# Reshaping a minibinder's interface with a tail protein

The starting design is a helical minibinder of 83 residues that lays its first two helices against a mostly helical surface of its target, a tail protein.

Target sequence, possibly one domain of the protein: MALFARTTVETVDFYSEMDPDVTVREVPVDENDPKKGTKKLKDIADGASRFKIGPLDVFLMAHIYDNASKLSGKQGSEEVGIETRMNATNIDAVRFGLRGLPDGFRNRQGQEIKYEVEKRSVNGREYTAVKDSVIDTLGLRLIAEMAEAIKELSEVSADEEKNSASA

Starting binder sequence: SDDARDAAELERAERATPFFRWLLRLYEFFAARGDRRAGRIARDIARVLRYMRRLIERNPVVRRRFGGRWREAVAAFERARRQ

Modelled complex:
């Protein structure tokens, strides 16, 4: 199995801690270096809802941050501004990083939610963005959890080849 | 109580770490460019990173108990800031 640099088109499975078929436990990041702390390990049972997520390239991340910084308003309310940037970038991370919904994904009323996208041009680069109608179905907790994973994946895809080479 | 406050601050710090690392990547990206707009954005990001670091590290329980991912992120920021 060759190791390749990840690209923005690659997808990985994402399972939410909110899913009753997902069990979370903590394990060491590196069993030989406890100073690196722990990470969550998700045990996936049958029936768990499988989302697809993918990394964002640095140009898209920069655009997302620039837009979020405009929403935070003037200086002088830095704590609110930081939370505003974080929340806005979470929504945009899902908008551009959610690459698929579970099969038969349904709301509480049993209505099927379809994965719907649109194309967006950002500084001359074309991206696929999830429509707001899909994002509105996810709820704030799932959006935040998913965005965290997308942001982490984006860091790892760009830096992991460099940082993981260090011992 | 103090225990409840400490738990809330630990939770906040855990949630902030992916955002902090994400911003550090953007800082490095914009700081490496040579134009005026990129420089302005890099300075804004650096200000946010320093502020977030201060907020998280004020609590000694958070400093002592928070995982290696946070410590790695802070070390990376310190290296990048020295440019």
């Amino acid at each position: 199995m060759a190791l390749f640099a990840r690209t923005t088109v690659e997808t990985v499975d994402f399972y939410s801690e909110m899913d009753p078929d997902v069990t979370v436990r903590e394990v060491p990041v590196d069993e030989n270096d406890p100073k690196k702390g722990t990470k969550k390990l998700k045990d996936i049972a049958d029936g768990a809802s499988r989302f697809k997520i993918g990394p964002l390239d640095v140009f898209l991340m920069a655009h997302i941050y620039d837009n979020a910084s405009k929403l935070s308003g003037k200086q002088g309310s830095e704590e609110v501004g930081i939370e505003t940037r974080m929340n806005a970038t979470n929504i945009d991370a899902v908008r551009f990083g959610l690459r698929g919904l579970p099969d038969g994904f349904r709301n509480r009323q049993g209505q099927e939610i379809k994965y719907e996208v649109e194309k967006r041009s950002v500084n001359g680069r074309e991206y696929t963005a999830v429509k707001d109608s899909v994002i509105d179905t996810l709820g704030l907790r799932l959006i935040a959890e998913m965005a965290e994973a997308i942001k982490e994946l984006s860091e790892v895809s760009a830096d992991e080849e460099k940082n993981s080479a260090s011992a | 109580s103090d225990d409840a406050r400490d738990a809330a601050e630990l939770e906040r710090a855990e949630r902030a770490t992916p955002f902090f690392r994400w911003l550090l990547r953007l800082y490095e990206f914009f700081a490496a460019r040579g134009d005026r707009r990129a420089g302005r954005i890099a300075r804004d990001i650096a200000r946010v990173l320093r502020y977030m670091r201060r907020l998280i590290e004020r609590n000694p329980v958070v400093r002592r108990r928070f995982g290696g991912r946070w410590r790695e992120a802070v070390a990376a920021f310190e290296r990048a800031r020295r440019q």

On binder helix 1, Trp22, Leu23, Leu26, Phe29 and Phe30 cover a largely hydrophobic stretch of the target from Val58 to Tyr65. Binder helix 2 forms salt bridges with the target's Asp66 and Arg85 and rests against its Ile82.

All structures here come from a model, and every effect on binding is predicted from them rather than measured. Each mutant is made from the best design so far and compared with it.

## Helix 1 and its neighbors at the hydrophobic surface

Changing binder Pro18 to Gly gives a mutant that is expected to be a weaker binder. The proline, in helix 1, rests against target Glu148, and without it the model finds no reliable placement for the binder. Glycine removes the ring and loosens the backbone, so lost packing and lost rigidity are both plausible causes.

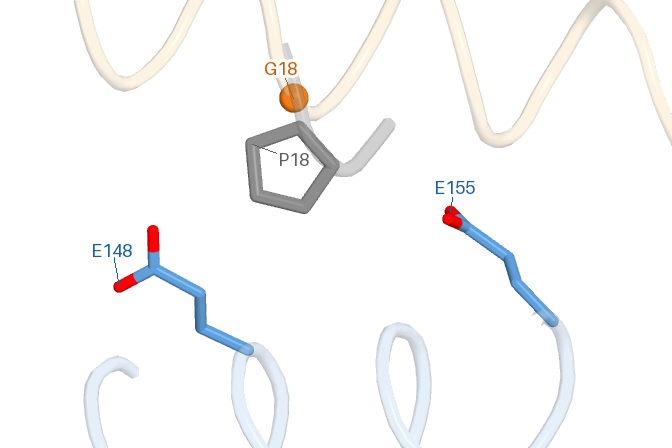
Binder Pro18 to Gly is shown near target Glu148 and Glu155, with the old side chain gray, the new residue orange and target residues blue. The close-ups each come from a single predicted structure, whose polar contacts are dashed; only those that persist from model to model count as bonds in the text.

Combining Ala7 to Arg, Arg15 to Tyr and Pro18 to Ser, all in helix 1, makes the design less likely to bind, by the model. Beforehand, Ala7 has no lasting contact, and Arg15 only grazes target Met86 and Glu148. The mutant's position on the target is uncertain. Losing proline again is a reasonable suspect, but the effects of the three mutations cannot be separated here.

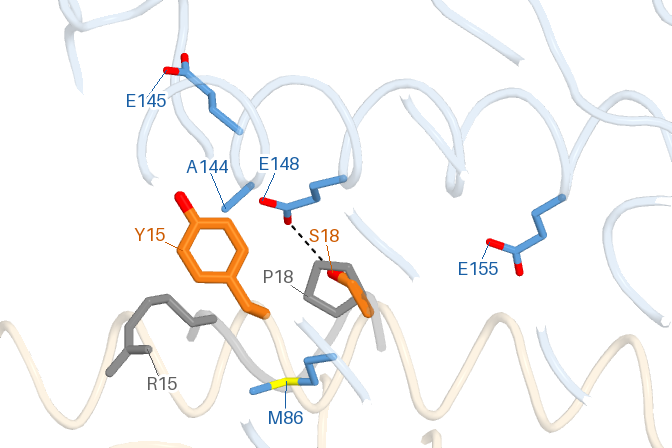
Binder Pro18 to Ser and Arg15 to Tyr appear with target Met86, Ala144, Glu145 and Glu148.

A mutant carrying Trp22 to Asp, Asp44 to Trp and Val48 to Trp is expected to bind more weakly. Binder Trp22 normally nestles among target Met61, Ile64, Tyr65, Thr89 and Lys151. On helix 2, Asp44 bonds to target Tyr65 and Arg85, while Val48 meets target Ile82. No convincing complex emerges, perhaps because a charge enters a greasy site while bulky rings replace small, well-matched side chains.

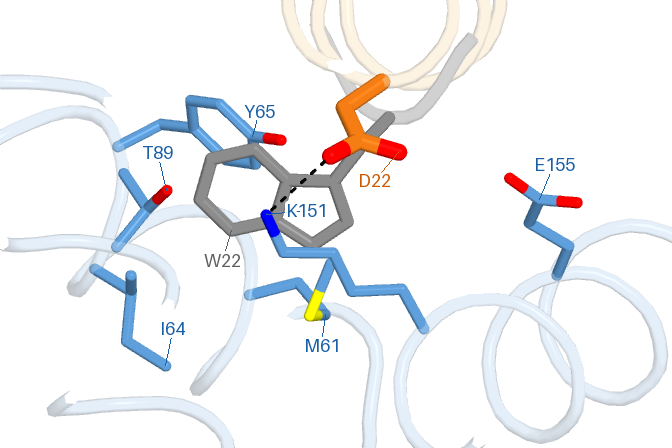
Binder Trp22 to Asp is drawn among target Met61, Ile64, Tyr65, Thr89 and Lys151.

With Arg21 to Asn, Leu26 to Phe and Arg71 to Trp, the model rates binding as less likely. Of the original residues, only Leu26 is firmly engaged, against target Met61, Ala62 and Tyr65. Binder Arg21 skims target Glu155, and Arg71 on helix 3 has no regular partner. A rigid ring may fit poorly in leucine's space, though the combined mutations and an unresolved pose leave that unproven.

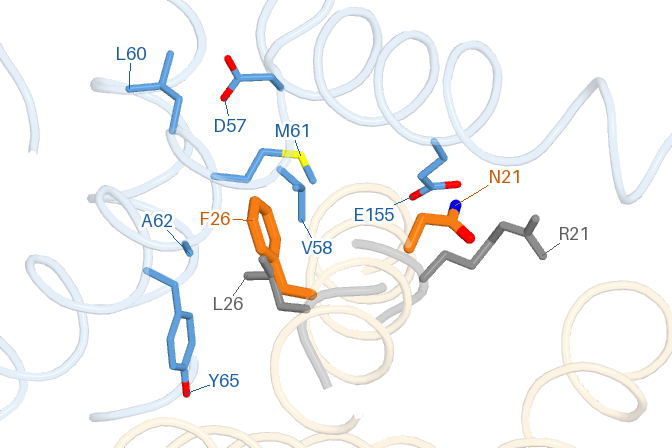
Binder Leu26 to Phe and Arg21 to Asn are shown with target Met61, Ala62, Tyr65 and Glu155.

Phe29 to Tyr, on its own, yields a predicted weaker binder. This helix 1 phenylalanine lies against target Val58 and Phe59. Tyrosine adds only a hydroxyl, yet the binder no longer docks dependably. One reading is that these nonpolar neighbors offer the hydroxyl no hydrogen bond to repay its removal from water.

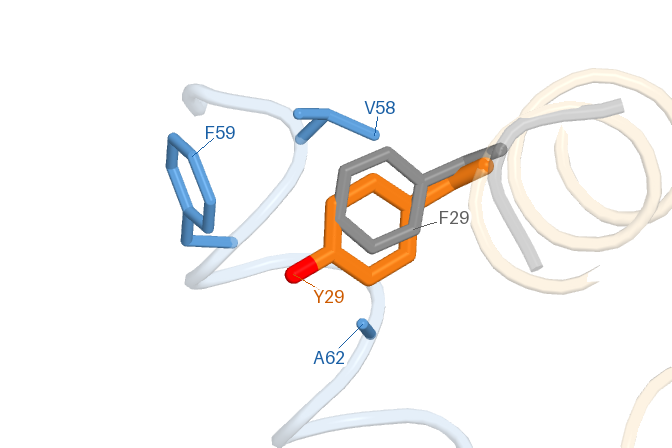
Binder Phe29 to Tyr sits beside target Val58, Phe59 and Ala62.

The mutation Trp22 to Phe leaves the binder less likely to bind, by the model. Phenylalanine keeps an aromatic ring but probably fills less of the space between target Met61, Ile64, Thr89 and Lys151. Its own contacts cannot be established. The result suggests that aromatic character alone is insufficient here, and the starting design remains the best so far.

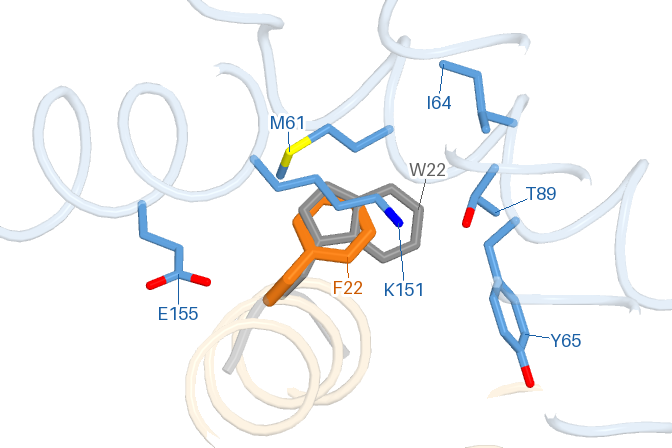
Binder Trp22 to Phe is surrounded by target Met61, Ile64, Tyr65, Thr89 and Lys151.

## Around target Glu148, Tyr65 and Phe59

Together, Glu14 to Arg, Arg37 to Ile and Ile41 to Leu are expected to make a much stronger binder. On helix 1, Glu14 only brushes target Lys40, whereas Arg14 forms a salt bridge with target Glu148, despite lying near that lysine's positive charge. On helix 2, position 37 trades a salt bridge with target Asp66 for packing against target Tyr65. Binder Leu41 also reaches this ring, where Ile41 has no consistent contact.

The whole binder shifts as well. Its Arg40 takes over the bridge to target Asp66, its Asp44 settles against target Tyr65, and its Arg47 replaces its Tyr51 against target Glu78. Binder Trp22 and Ile45 lose their packing with target Tyr65. Better charge pairing and new nonpolar cover for the tyrosine plausibly contribute, but no single mutation can take the credit. All three are carried forward.

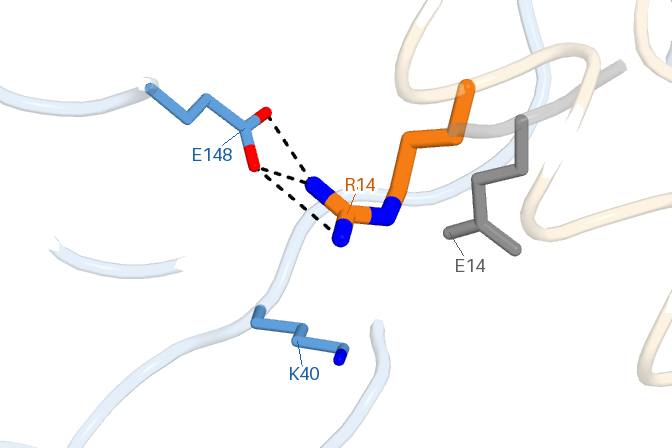
Binder Glu14 to Arg is shown with target Lys40 and Glu148.

Adding Arg15 to Val, Phe29 to Ile and Phe30 to Trp lowers the modelled likelihood of binding. Val15 packs against target Met86, and Trp30 keeps the contact with target Ala62 while reaching Phe59. Ile29, however, holds only target Val58 and lets go of Phe59. Elsewhere, binder Arg40 gains hydrogen bonds to target Tyr65 and Ser69. With so much gained, the contacts do not readily explain the result, though losing the ring at position 29 may matter.

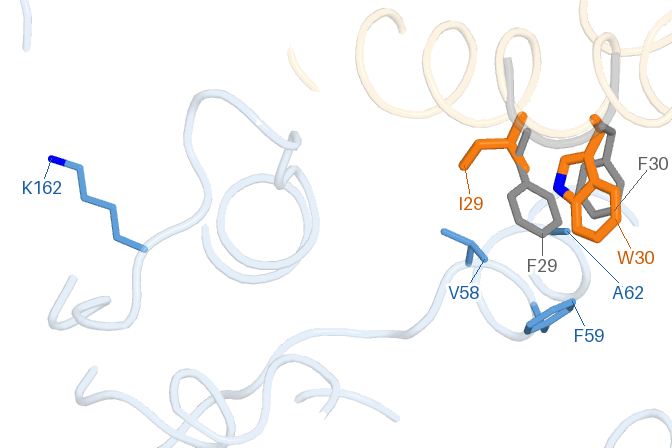
Binder Phe29 to Ile and Phe30 to Trp appear beside target Val58, Phe59 and Ala62.

## The polar flanks and the surface near target Met86

The set Arg15 to Lys, Arg25 to Tyr and Arg40 to His is expected to produce a much weaker binder. In the best design so far, Arg15 lightly touches target Met86 and Ala144, Arg25 leans on target Ala158, and Arg40 pairs with target Asp66. The model cannot place the mutant with any certainty. Tyrosine and mostly neutral histidine remove positive charge near acidic parts of the target, which could account for some of the decline.

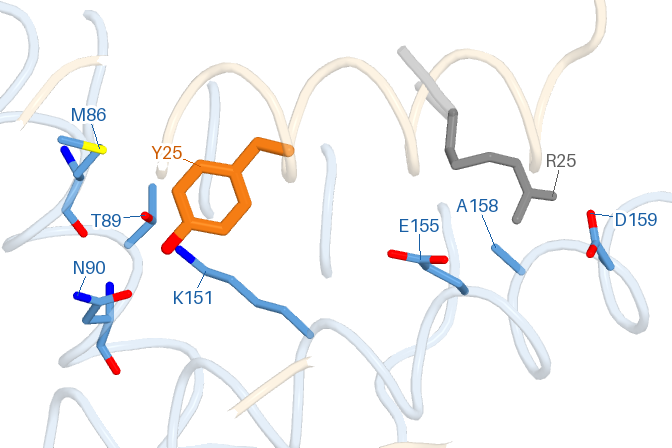
Binder Arg25 to Tyr is drawn with target residues including Lys151, Glu155, Ala158 and Asp159.

By the model, binding becomes far less likely with Phe19 to Leu, Arg64 to Asn and Arg71 to Leu. On helix 1, Phe19 spans target Arg85 and Met86, while the smaller leucine retains only Met86. Binder Ile37 also slips off target Tyr65. Positions 64 and 71, on binder helix 3, make no stable contact before or after. The lost ring is therefore the most direct explanation, although removing two positive charges could also count.

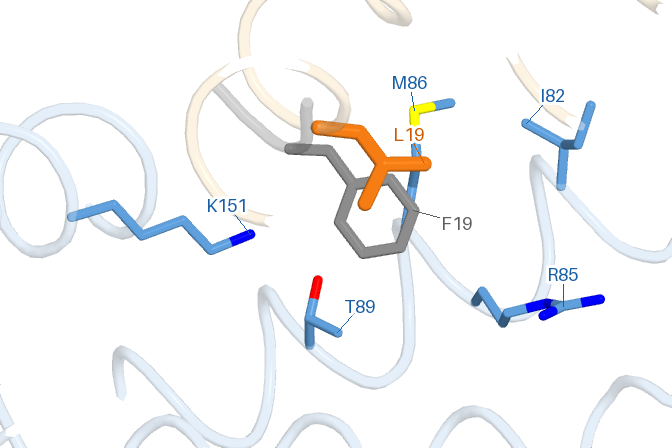
Binder Phe19 to Leu faces target Ile82, Arg85, Met86 and Thr89.

Arg40 to Val alone is predicted to weaken the binder. The long helix 2 arginine reaches target Asp66, but valine cannot form that salt bridge and scarcely meets target Tyr65. Binder Ile37 loses its hold on the same tyrosine, so the cost may reflect disturbed packing as well as the missing charge.

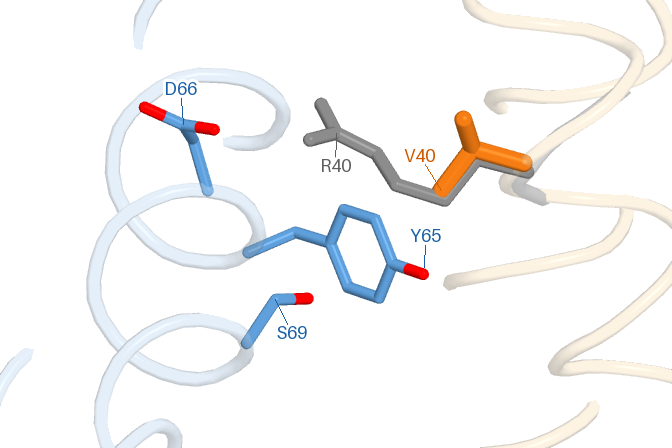
Binder Arg40 to Val is shown near target Tyr65, Asp66 and Ser69.

Arg15 to Tyr alone is predicted to strengthen the binder. Where arginine makes glancing contact with target Met86 and Ala144, tyrosine lies against target Ala144, Glu145 and Glu148. Its flat ring probably suits the alanine and the carbon stems of the glutamates. Binder Arg14 gains a salt bridge to target Glu17, while binder Tyr51 loses contact with target Met86.

Tyr15 is carried forward. The same mutation appears in the earlier unfavorable mutant with Ala7 to Arg and Pro18 to Ser, which shows how companions or a different background can hide a useful change.

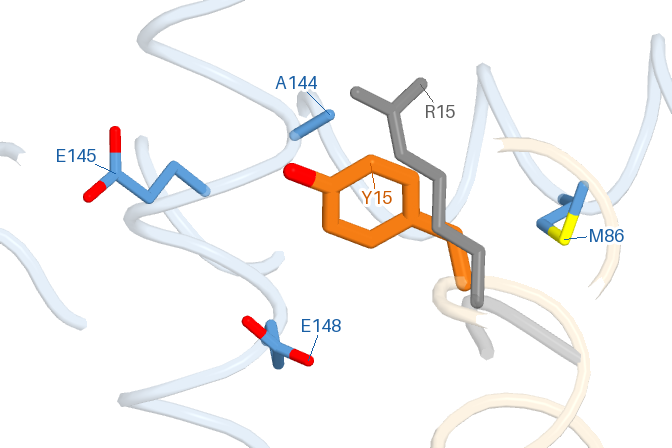
Binder Arg15 to Tyr appears with target Met86, Ala144, Glu145 and Glu148.

## Helix 2 along the target

Changing Tyr51 to Phe makes the design far less likely to bind, according to the model. Binder Tyr51 lies across target Glu79, Ile82 and Glu83 and hydrogen-bonds to Glu83. Phenylalanine lacks only the hydroxyl, and no trustworthy pose remains, which points to that bond as important. Compare binder position 29, where adding a hydroxyl is unfavorable: the preferred ring seems to depend on whether a polar partner is available.

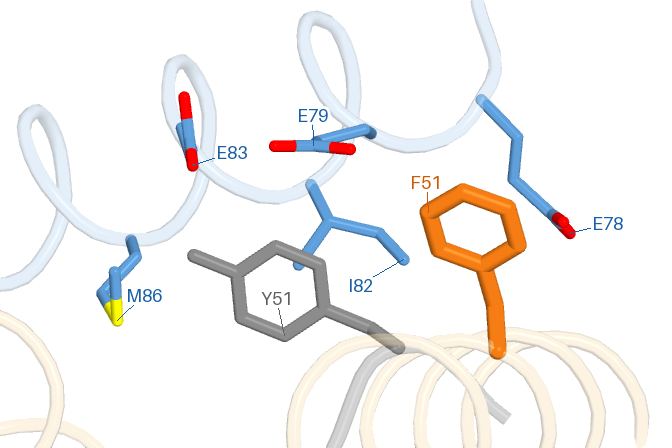
Binder Tyr51 to Phe is set against target Glu79, Ile82 and Glu83.

With Arg40 to Thr, the mutant is expected to bind about as well as the best design so far, and it is not kept. Threonine gives up the salt bridge to target Asp66 and only grazes target Tyr65, while binder Arg25 gains packing against target Glu155. The bridge thus appears dispensable here. Unlike the valine mutant, this one keeps binder Ile37 on target Tyr65, but it also carries Tyr15, so the two are not a clean comparison.

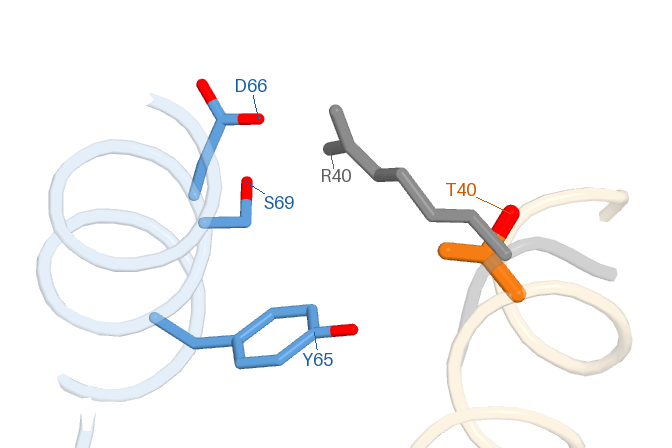
Binder Arg40 to Thr is drawn beside target Tyr65, Asp66 and Ser69.

## Helix 1 and the target's glutamates

Arg25 to Lys results in what is expected to be a much weaker binder. In the best design so far, Arg25 hydrogen-bonds to the backbone of target Ser154 and forms a salt bridge with target Glu161. Lysine preserves the charge, but the model settles on no clear arrangement. Arginine's longer reach and branched tip may be needed to serve both partners at once.

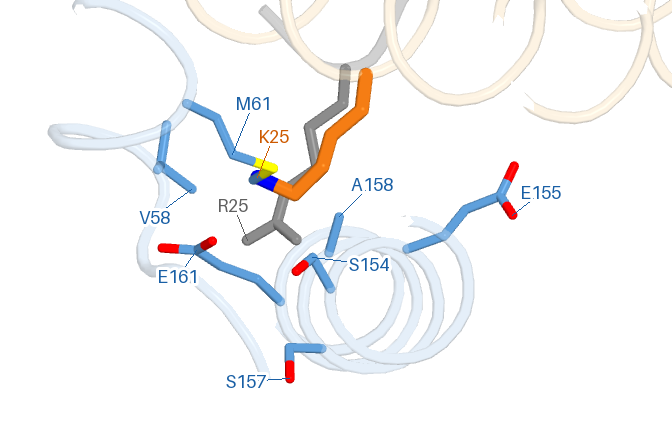
Binder Arg25 to Lys is shown near target Ser154, Glu155, Ala158 and Glu161.

After Pro18 to Tyr, the model finds binding far less likely. The binder's proline fits against target Glu148 and Lys151, and the tyrosine mutant has no well-defined docking position. A large ring may crowd this close approach. Since glycine and the serine-containing mutant also fare poorly, proline's compact, rigid shape is probably what suits the site.

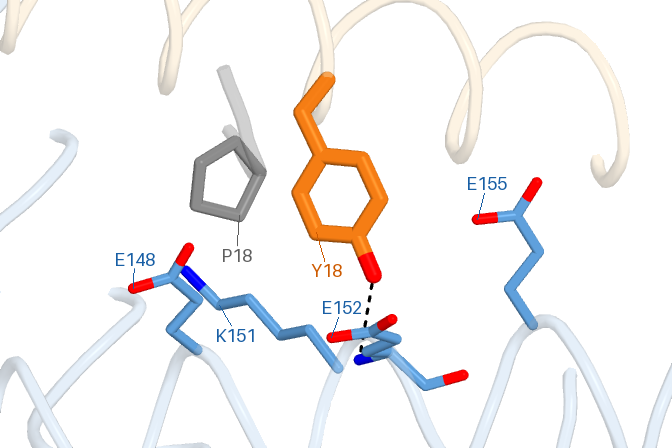
Binder Pro18 to Tyr appears among target Glu148, Lys151, Glu152 and Glu155.

The Arg12 to Tyr mutant is expected to bind much more weakly. Binder Arg12 forms salt bridges with target Glu79 and Glu83, which a neutral tyrosine cannot reproduce, and the mutant's placement is unreliable. The substitution that helps at position 15 replaces a loosely engaged arginine there. Here it removes one with well-placed charge partners, a likely reason for the opposite outcome.

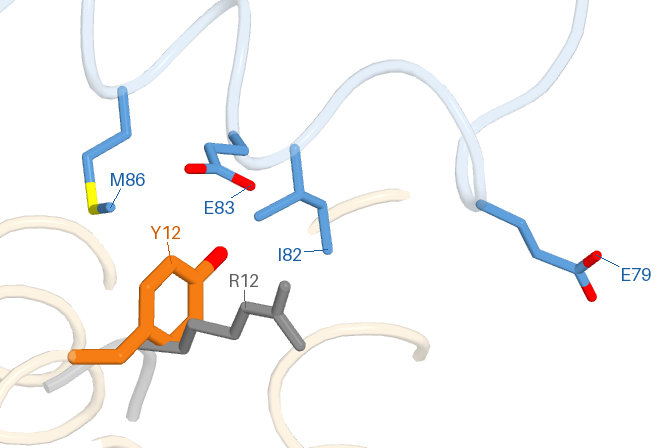
Binder Arg12 to Tyr is drawn with target Glu79, Ile82, Glu83 and Met86.

## The whole interface

The best design overall carries Glu14 to Arg, Arg15 to Tyr, Arg37 to Ile and Ile41 to Leu. It is expected to be a much stronger binder than the starting design, and its interface is modelled with confidence.

Final binder sequence: SDDARDAAELERARYATPFFRWLLRLYEFFAARGDRIAGRLARDIARVLRYMRRLIERNPVVRRRFGGRWREAVAAFERARRQ

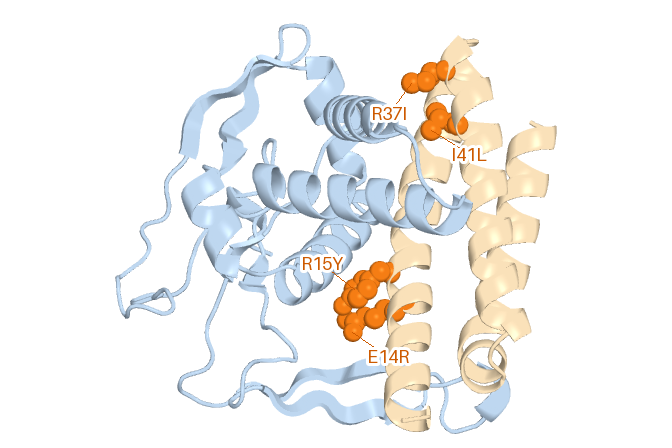
The final complex shows the target in pale blue and the binder in pale orange, with side chains that differ from the start as orange spheres.

The predictions favor a closely fitted hydrophobic center. On binder helix 1, that means compact Pro18, aromatic Phe19 against target Arg85 and Met86, large Trp22 beside target Met61 and Ile64, Leu26 near target Ala62, and Phe29 against target Val58 and Phe59. Binder Tyr15 extends this packing to target Ala144, Glu145 and Glu148. On helix 2, aliphatic Ile37 and Leu41 cover target Tyr65, and are favored as a group with binder Arg14.

Around that center, the predictions favor partners for the target's acidic residues: binder Arg12 for Glu79 and Glu83, binder Arg14 for Glu17 and Glu148, binder Arg25 for Glu161, and the hydroxyl of binder Tyr51 for Glu83. Binder position 40 is less demanding, accepting arginine or threonine in the final design, although valine is unfavorable in an earlier one.

By the model, the changes to avoid are replacing the binder's Pro18, shrinking its central aromatic residues, adding polarity against the hydrophobic patch, and removing the polar bonds at binder positions 12, 25 and 51. Even swaps that look conservative, such as arginine to lysine or tyrosine to phenylalanine, can carry a large predicted cost against this target.